The target is bacterial ribonuclease H.

Target sequence: MIVGDVDKVVVYVDGGSRGNPGDSAFGVYACDSEDTPIAAFGGFLGTMTNNQAEYSALLAALEWAQSEGVQELHVRSDSQLMVRQMKGQYKVKSPNLRPLFEDAVQRADQFARFTIEHVYREGNVEADKLANLAMDSRGSVRGLP

Starting binder sequence: QRLSDAEVIERAREAARRLGIPDEEIRHVELFEDFDGDEVIVSFAVRRRDGDRFNIVFLVDRRSGRAEIIERR

Here is the predicted structure of the unmutated complex.
């Protein structure tokens, strides 16, 4: 490991569904430790619930961060439930959520450090915009170069 | 003296009614609880008569019955 190669990446995630369940999409917005944007993308998810879309956003962020070799990952989400579940504070009984939750925990465990925190919607604007763009286009979107 | 799931849901419905959301507009209810069973997150999927759709999320304490809104969207 080169000094400085253990960078902390902060990722904002947002998932949404029209109708719950209904057409769903996600957005992921990633910044380095100096708050410089380094990735922005989203995708259409088909039909799922709001909570399933939130977990899908988290899984997309985890997969991206793993493929980039990120060592320390901090996730920000406006889903109170998902954050509490990922912190081990809430049970995951729902058959609709349990496989997504278990996948997310398994992927999060692969990082040298994984943390997650709740932010309000006002602090999650970029991920929300990406989710809406993916929803409207019914496809994949990319922001930054 | 812990409230049952049904009593928890009713406390959240009472809180929703005070916000102008009658029972008829609640289309789906989900419960999520902490490991100790002292707290429950109650999520309502709402469809208003005007077609507006959103989720409203309450945190309910099983002992006190206090329900507070923690999320809307």
């Amino acid at each position: 490991m080169i000094v400085g190669d253990v960078d902390k990446v902060v990722v904002y995630v947002d998932g949404g569904s029209r109708g719950n369940p209904g057409d769903s999409a996600f957005g992921v917005y990633a910044c380095d430790s100096e708050d410089t944007p380094i990735a922005a993308f989203g995708g259409f998810l088909g039909t799922m619930t709001n909570n399933q879309a939130e977990y899908s956003a988290l899984l997309a962020a985890l997969e991206w961060a793993q493929s980039e070799g990120v060592q320390e990952l901090h996730v920000r989400s406006d889903s109170q439930l998902m954050v509490r579940q990922m912190k081990g504070q809430y049970k995951v009984k729902s058959p609709n959520l349990r496989p997504l939750f278990e996948d997310a925990v398994q992927r999060a465990d692969q990082f040298a450090r994984f943390t997650i925190e709740h932010v309000y919607r006002e602090g999650n604007v970029e991920a929300d915009k990406l989710a809406n763009l993916a929803m409207d286009s019914r496809g994949s979107v990319r922001g930054l170069p | 003296q812990r409230l049952s799931d049904a009593e928890v849901i009713e406390r959240a419905r009472e809180a929703a009614r005070r916000l102008g959301i009658p029972d008829e507009e609640i289309r789906h209810v989900e419960l999520f609880e902490d490991f100790d069973g002292d707290e429950v997150i109650v999520s309502f999927a709402v469809r208003r008569r005007d077609g507006d759709r959103f989720n409203i999320v309450f945190l309910v304490d099983r002992r006190s019955g206090r329900a507070e809104i923690i999320e809307r969207r």

All structures here are computed, and each outcome reflects a prediction about the interface, not a measured affinity.

## Mutant 1: L59N

What does L59N, in the binder's third strand, do to the starting design, our first reference?

Result: It is predicted to diminish binding. Leucine only grazes target R84 and Y90, and the mutant cannot be placed reliably, so the contacts leave the loss unexplained.

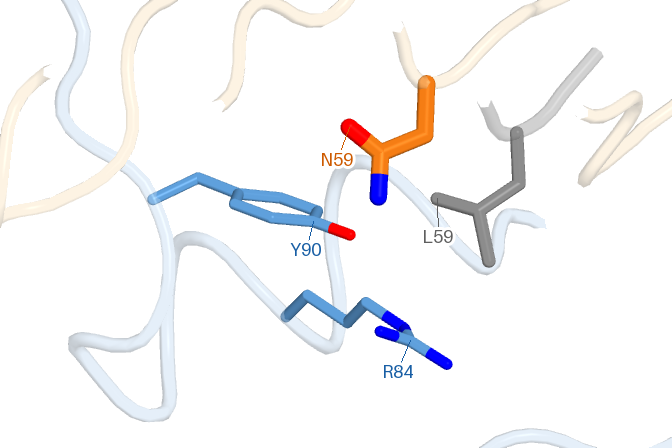
L59N near target R84 and Y90, with the old side chain gray, the new one orange and target residues blue. Here and below, any dashes link polar atoms that lie close in one sampled model; the text follows the consensus of the predictions, so the two can differ.

## Mutant 2: D34F

How does the binder fare with the loop mutation D34F?

Result: Predicted binding falls sharply. Aspartate rests against target Y90, while the phenylalanine mutant has no dependable pose. A bulky ring may not fit this loop.

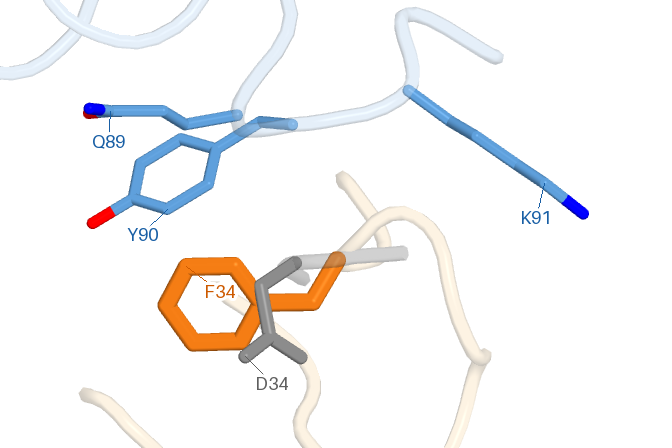
D34F beside target Q89, Y90 and K91.

## Mutant 3: I70V

What follows from I70V in the binder's fourth strand?

Result: The mutation is predicted to be harmful. Isoleucine packs against target Q80. The shorter valine may reach it less well, though the mutant's placement is too uncertain to tell.

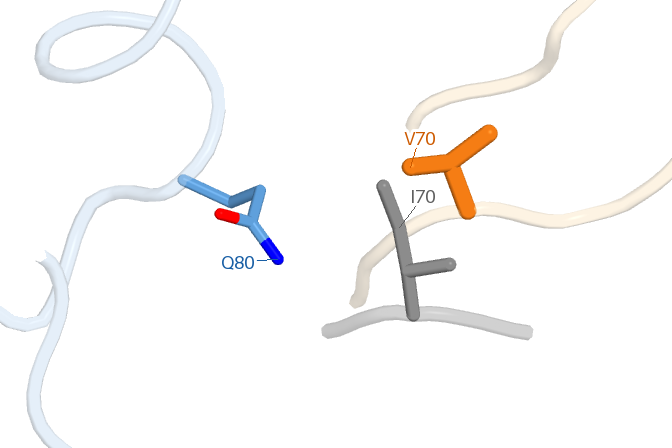
I70V next to target Q80.

## Mutant 4: E39K

How does a charge reversal, E39K, affect the binder's second strand?

Result: It is predicted to diminish binding greatly. Glutamate forms a salt bridge with target R84 and both hydrogen-bonds to and packs against Y90. No reliable pose emerges with lysine, which would plausibly repel R84.

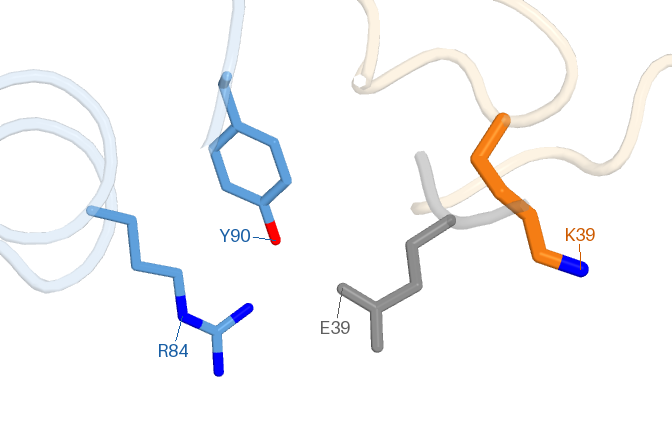
E39K with target R84 and Y90.

## Mutant 5: D34N

What happens when D34N removes a charge from the binder's loop?

Result: The change is predicted to boost binding, and it enters the reference. Both residues lie against target Y90, so the contacts do not explain the gain. Given D34F, a small, neutral, polar group seems to suit this position.

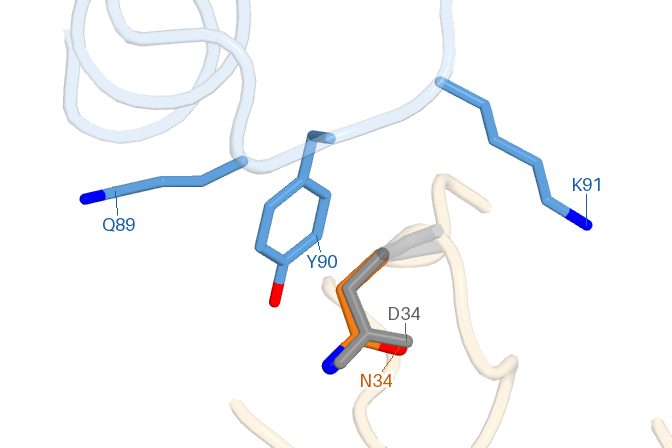
D34N beside target Q89, Y90 and K91.

## Mutant 6: F32H

What is the effect of F32H in the binder's first strand?

Result: The mutation is predicted to be helpful and is kept. Histidine preserves phenylalanine's packing on target L81, and binder E30 gains a hydrogen bond to target N51. The smaller ring may let the strand settle differently.

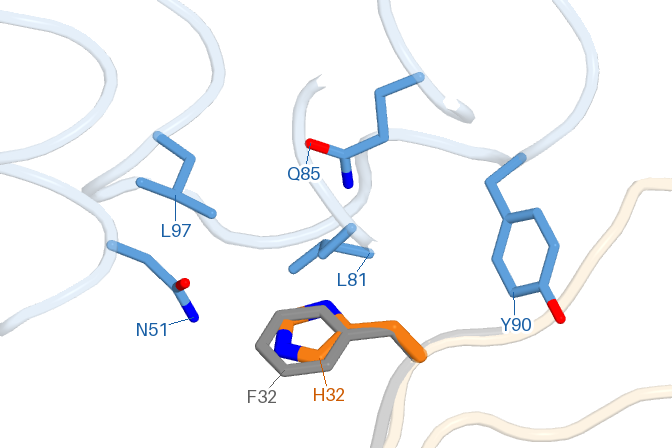
F32H among target N51, L81, Q85, Y90 and L97.

## Mutant 7: I41Q

How does I41Q, in the binder's second strand, compare with the reference?

Result: Predicted binding weakens. Glutamine meets target L81 and Y90 just as isoleucine does, and binder E39 adds packing on Y90. A polar amide is probably a poorer match for this hydrophobic patch.

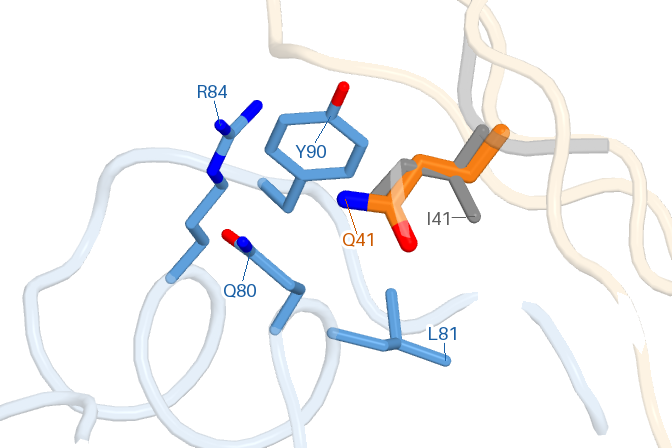
I41Q facing target Q80, L81, R84 and Y90.

## Mutant 8: N55F

What does N55F bring to the binder's third strand?

Result: It is predicted to be neutral and is not adopted. Phenylalanine loses asparagine's hydrogen bond to target N20 but packs on N20 and N50. Binder E30 and R53 gain hydrogen bonds to target N20 and the R18 backbone, respectively, while binder E71 nears the like-charged target D78. These shifts may cancel out.

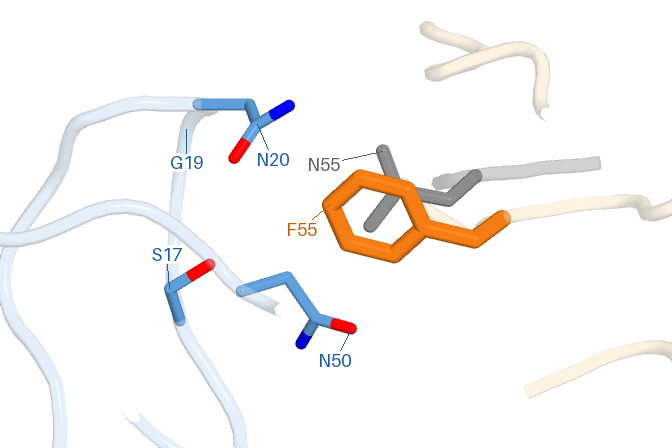
N55F near target S17, G19, N20 and N50.

## Mutant 9: R73K

Does R73K, at the end of the binder's fourth strand, matter?

Result: It is predicted to boost binding and joins the reference. Both residues form salt bridges with target D14, E54 and D78 and hydrogen-bond to the G15 backbone. Arginine also sits near positively charged target R121, which lysine avoids in this model, perhaps easing repulsion.

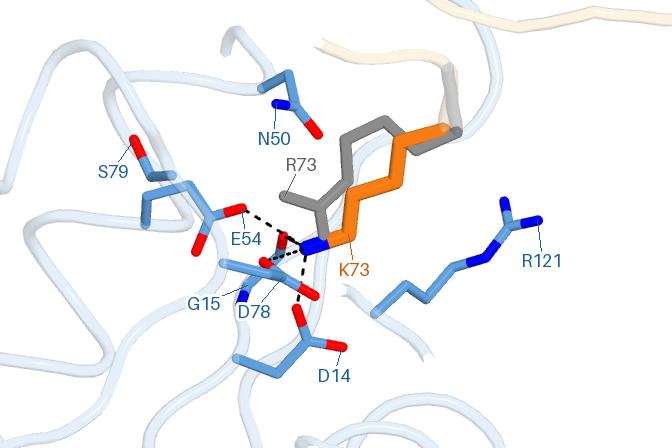
R73K with target D14, G15, E54, D78 and R121.

## Mutant 10: L59Y

What comes of placing a ring in the binder's third strand with L59Y?

Result: The mutation is predicted to be harmful. Like leucine, tyrosine only brushes target R84 and Y90. Binder E39 loses its salt bridge to R84, binder F35 leaves target G88, and binder E71 approaches acidic target D78. The ring may disturb its neighbors.

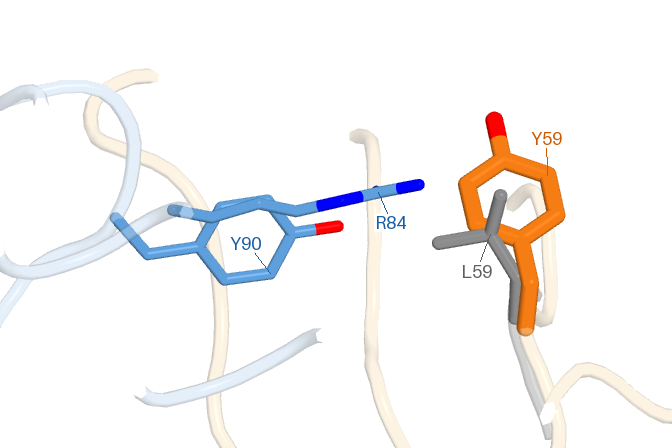
L59Y near target R84 and Y90.

## Mutant 11: H32D

How does the binder's first strand respond to H32D?

Result: A large drop in binding is predicted. Aspartate gives up histidine's packing on target L81, instead touching V92 and hydrogen-bonding to the K93 and S94 backbone. Binder E33 also stops packing on target K91. The new bonds apparently cannot replace a ring against L81.

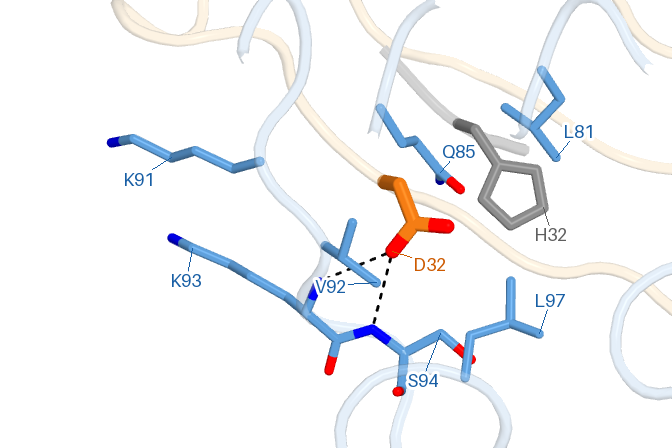
H32D among target L81, K91, V92, K93 and S94.

## Mutant 12: A45S

What does the hydroxyl added by A45S do in the binder's second strand?

Result: It is predicted to be harmless but no help, so alanine stays. Packing against target N20 gives way to a hydrogen bond with it, seemingly an even trade.

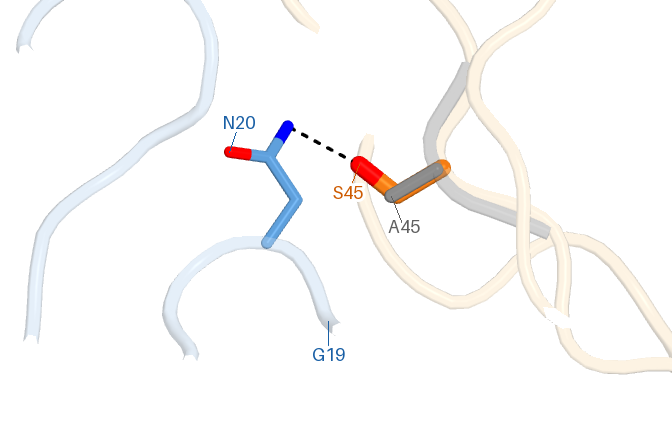
A45S beside target G19 and N20.

## Mutant 13: E39Y

How does the binder fare with E39Y in its second strand?

Result: The change is predicted to be very harmful. The salt bridge to target R84 and the hydrogen bond to Y90 disappear, and tyrosine scarcely reaches Y90. Together with E39K, this suggests a need for an acid here.

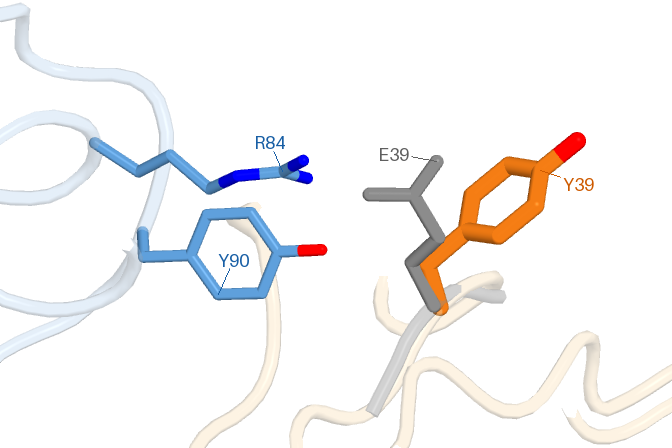
E39Y with target R84 and Y90.

## Mutant 14: I41F

What happens when I41F enlarges a side chain in the binder's second strand?

Result: It is predicted to diminish binding. Phenylalanine retains isoleucine's contacts with target L81 and Y90 and also reaches Q80 and R84. Since glutamine also does worse, both shape and hydrophobicity probably matter.

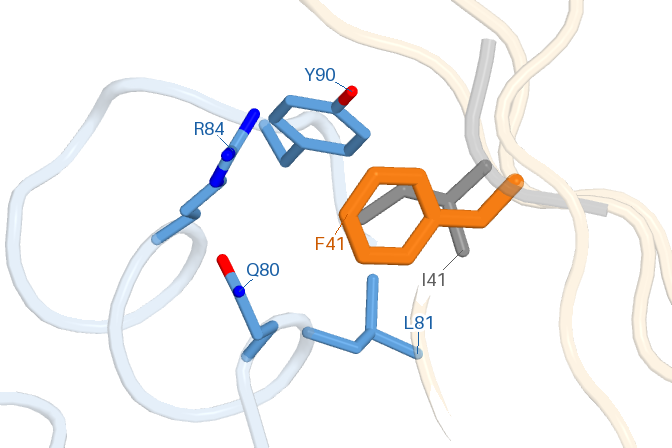
I41F facing target Q80, L81, R84 and Y90.

## Mutant 15: N55P

What is the effect of N55P on the binder's third strand?

Result: Predicted binding declines. Proline loses the hydrogen bond to target N20 and most contact with N50, and binder E33 stops packing on target K91. Phenylalanine loses the same bond harmlessly, so reduced packing or a distorted strand is the likelier cause.

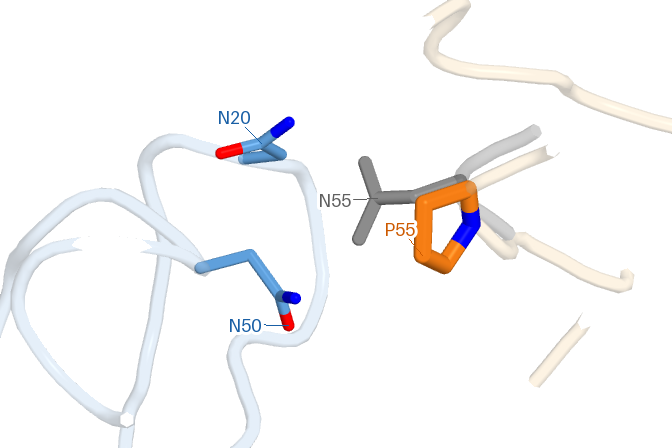
N55P near target N20 and N50.

## Mutant 16: E71K

What does reversing a charge with E71K do in the binder's fourth strand?

Result: It is predicted to diminish binding severely. Glutamate hydrogen-bonds to the backbone of target Q80, despite lying near acidic E54. Lysine trades that bond for salt bridges with E54 and D78. The backbone bond may matter more, or lysine may compete with binder K73 for those acids.

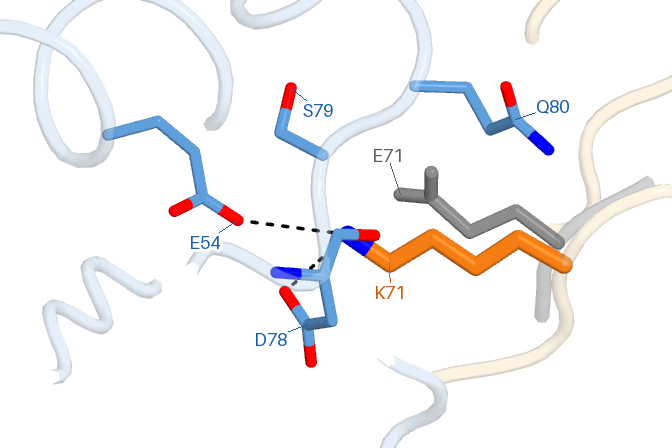
E71K with target E54, D78, S79 and Q80.

## Mutant 17: F35M

How does F35M affect the binder's loop?

Result: The mutation is predicted to be helpful and is carried forward. Methionine loses phenylalanine's contact with target G88, keeps those with Q89, Y90 and K91, and gains a backbone-to-backbone hydrogen bond with Q89. Its flexibility may let the loops pair more closely.

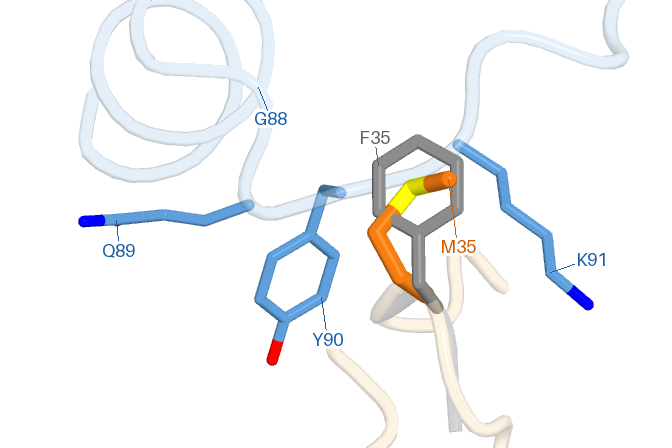
F35M along target G88, Q89, Y90 and K91.

## Mutant 18: N55F

What does N55F do in the binder's third strand with K73 and M35 present?

Result: Predicted binding is again about unchanged, and asparagine stays. Its hydrogen bond to target N20 gives way to ring packing on N20 and N50, perhaps helped by new hydrogen bonds from binder E30 to N20 and binder R53 to the target R18 backbone.

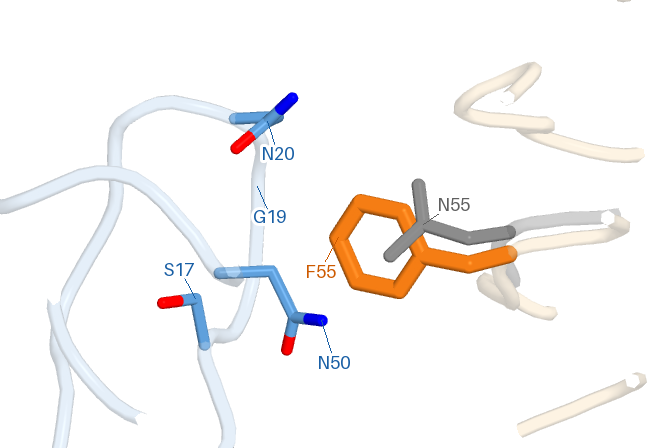
N55F near target S17, G19, N20 and N50.

## What the target wants

The best design combines F32H, D34N, F35M and R73K. It has a confidently modelled interface and is predicted to bind far better than the start.

Final binder sequence: QRLSDAEVIERAREAARRLGIPDEEIRHVELHENMDGDEVIVSFAVRRRDGDRFNIVFLVDRRSGRAEIIERK

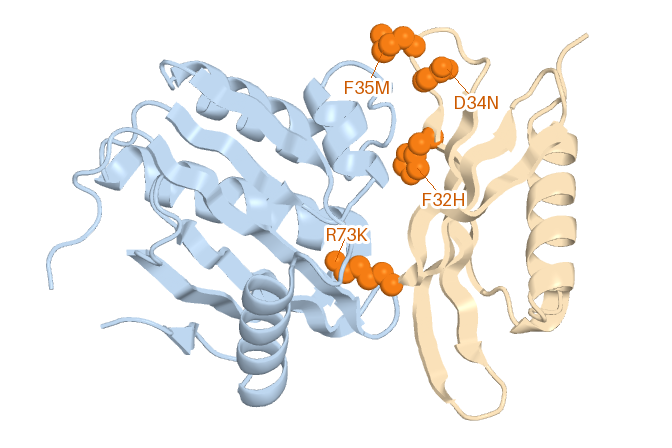
The final complex, with the target pale blue, the binder pale orange and the mutated side chains as orange spheres.

Around target L81 and Y90, the predictions favor modestly sized side chains: histidine at binder position 32, asparagine at 34 and isoleucine at 41. Binder M35 and E33 pair with the backbone of target Q89 and K91, and E33 forms salt bridges with K91 and K93.

They also favor an acid at binder 39 for target R84, and isoleucine at 70 and glutamate at 71 against target Q80. Lysine at binder 73 suits the acidic cluster of target D14, E54 and D78, although it lies near R121 in the final model, so relief of repulsion is an uncertain explanation. Near target N20, binder 45 accepts alanine or serine, and 55 asparagine or phenylalanine.

The predictions argue against large rings at binder 34, 39, 41 and 59, amides at 41 and 59, aspartate at 32, proline at 55, valine at 70 and lysine at 39 or 71. Extra contacts alone do not ensure better predicted binding.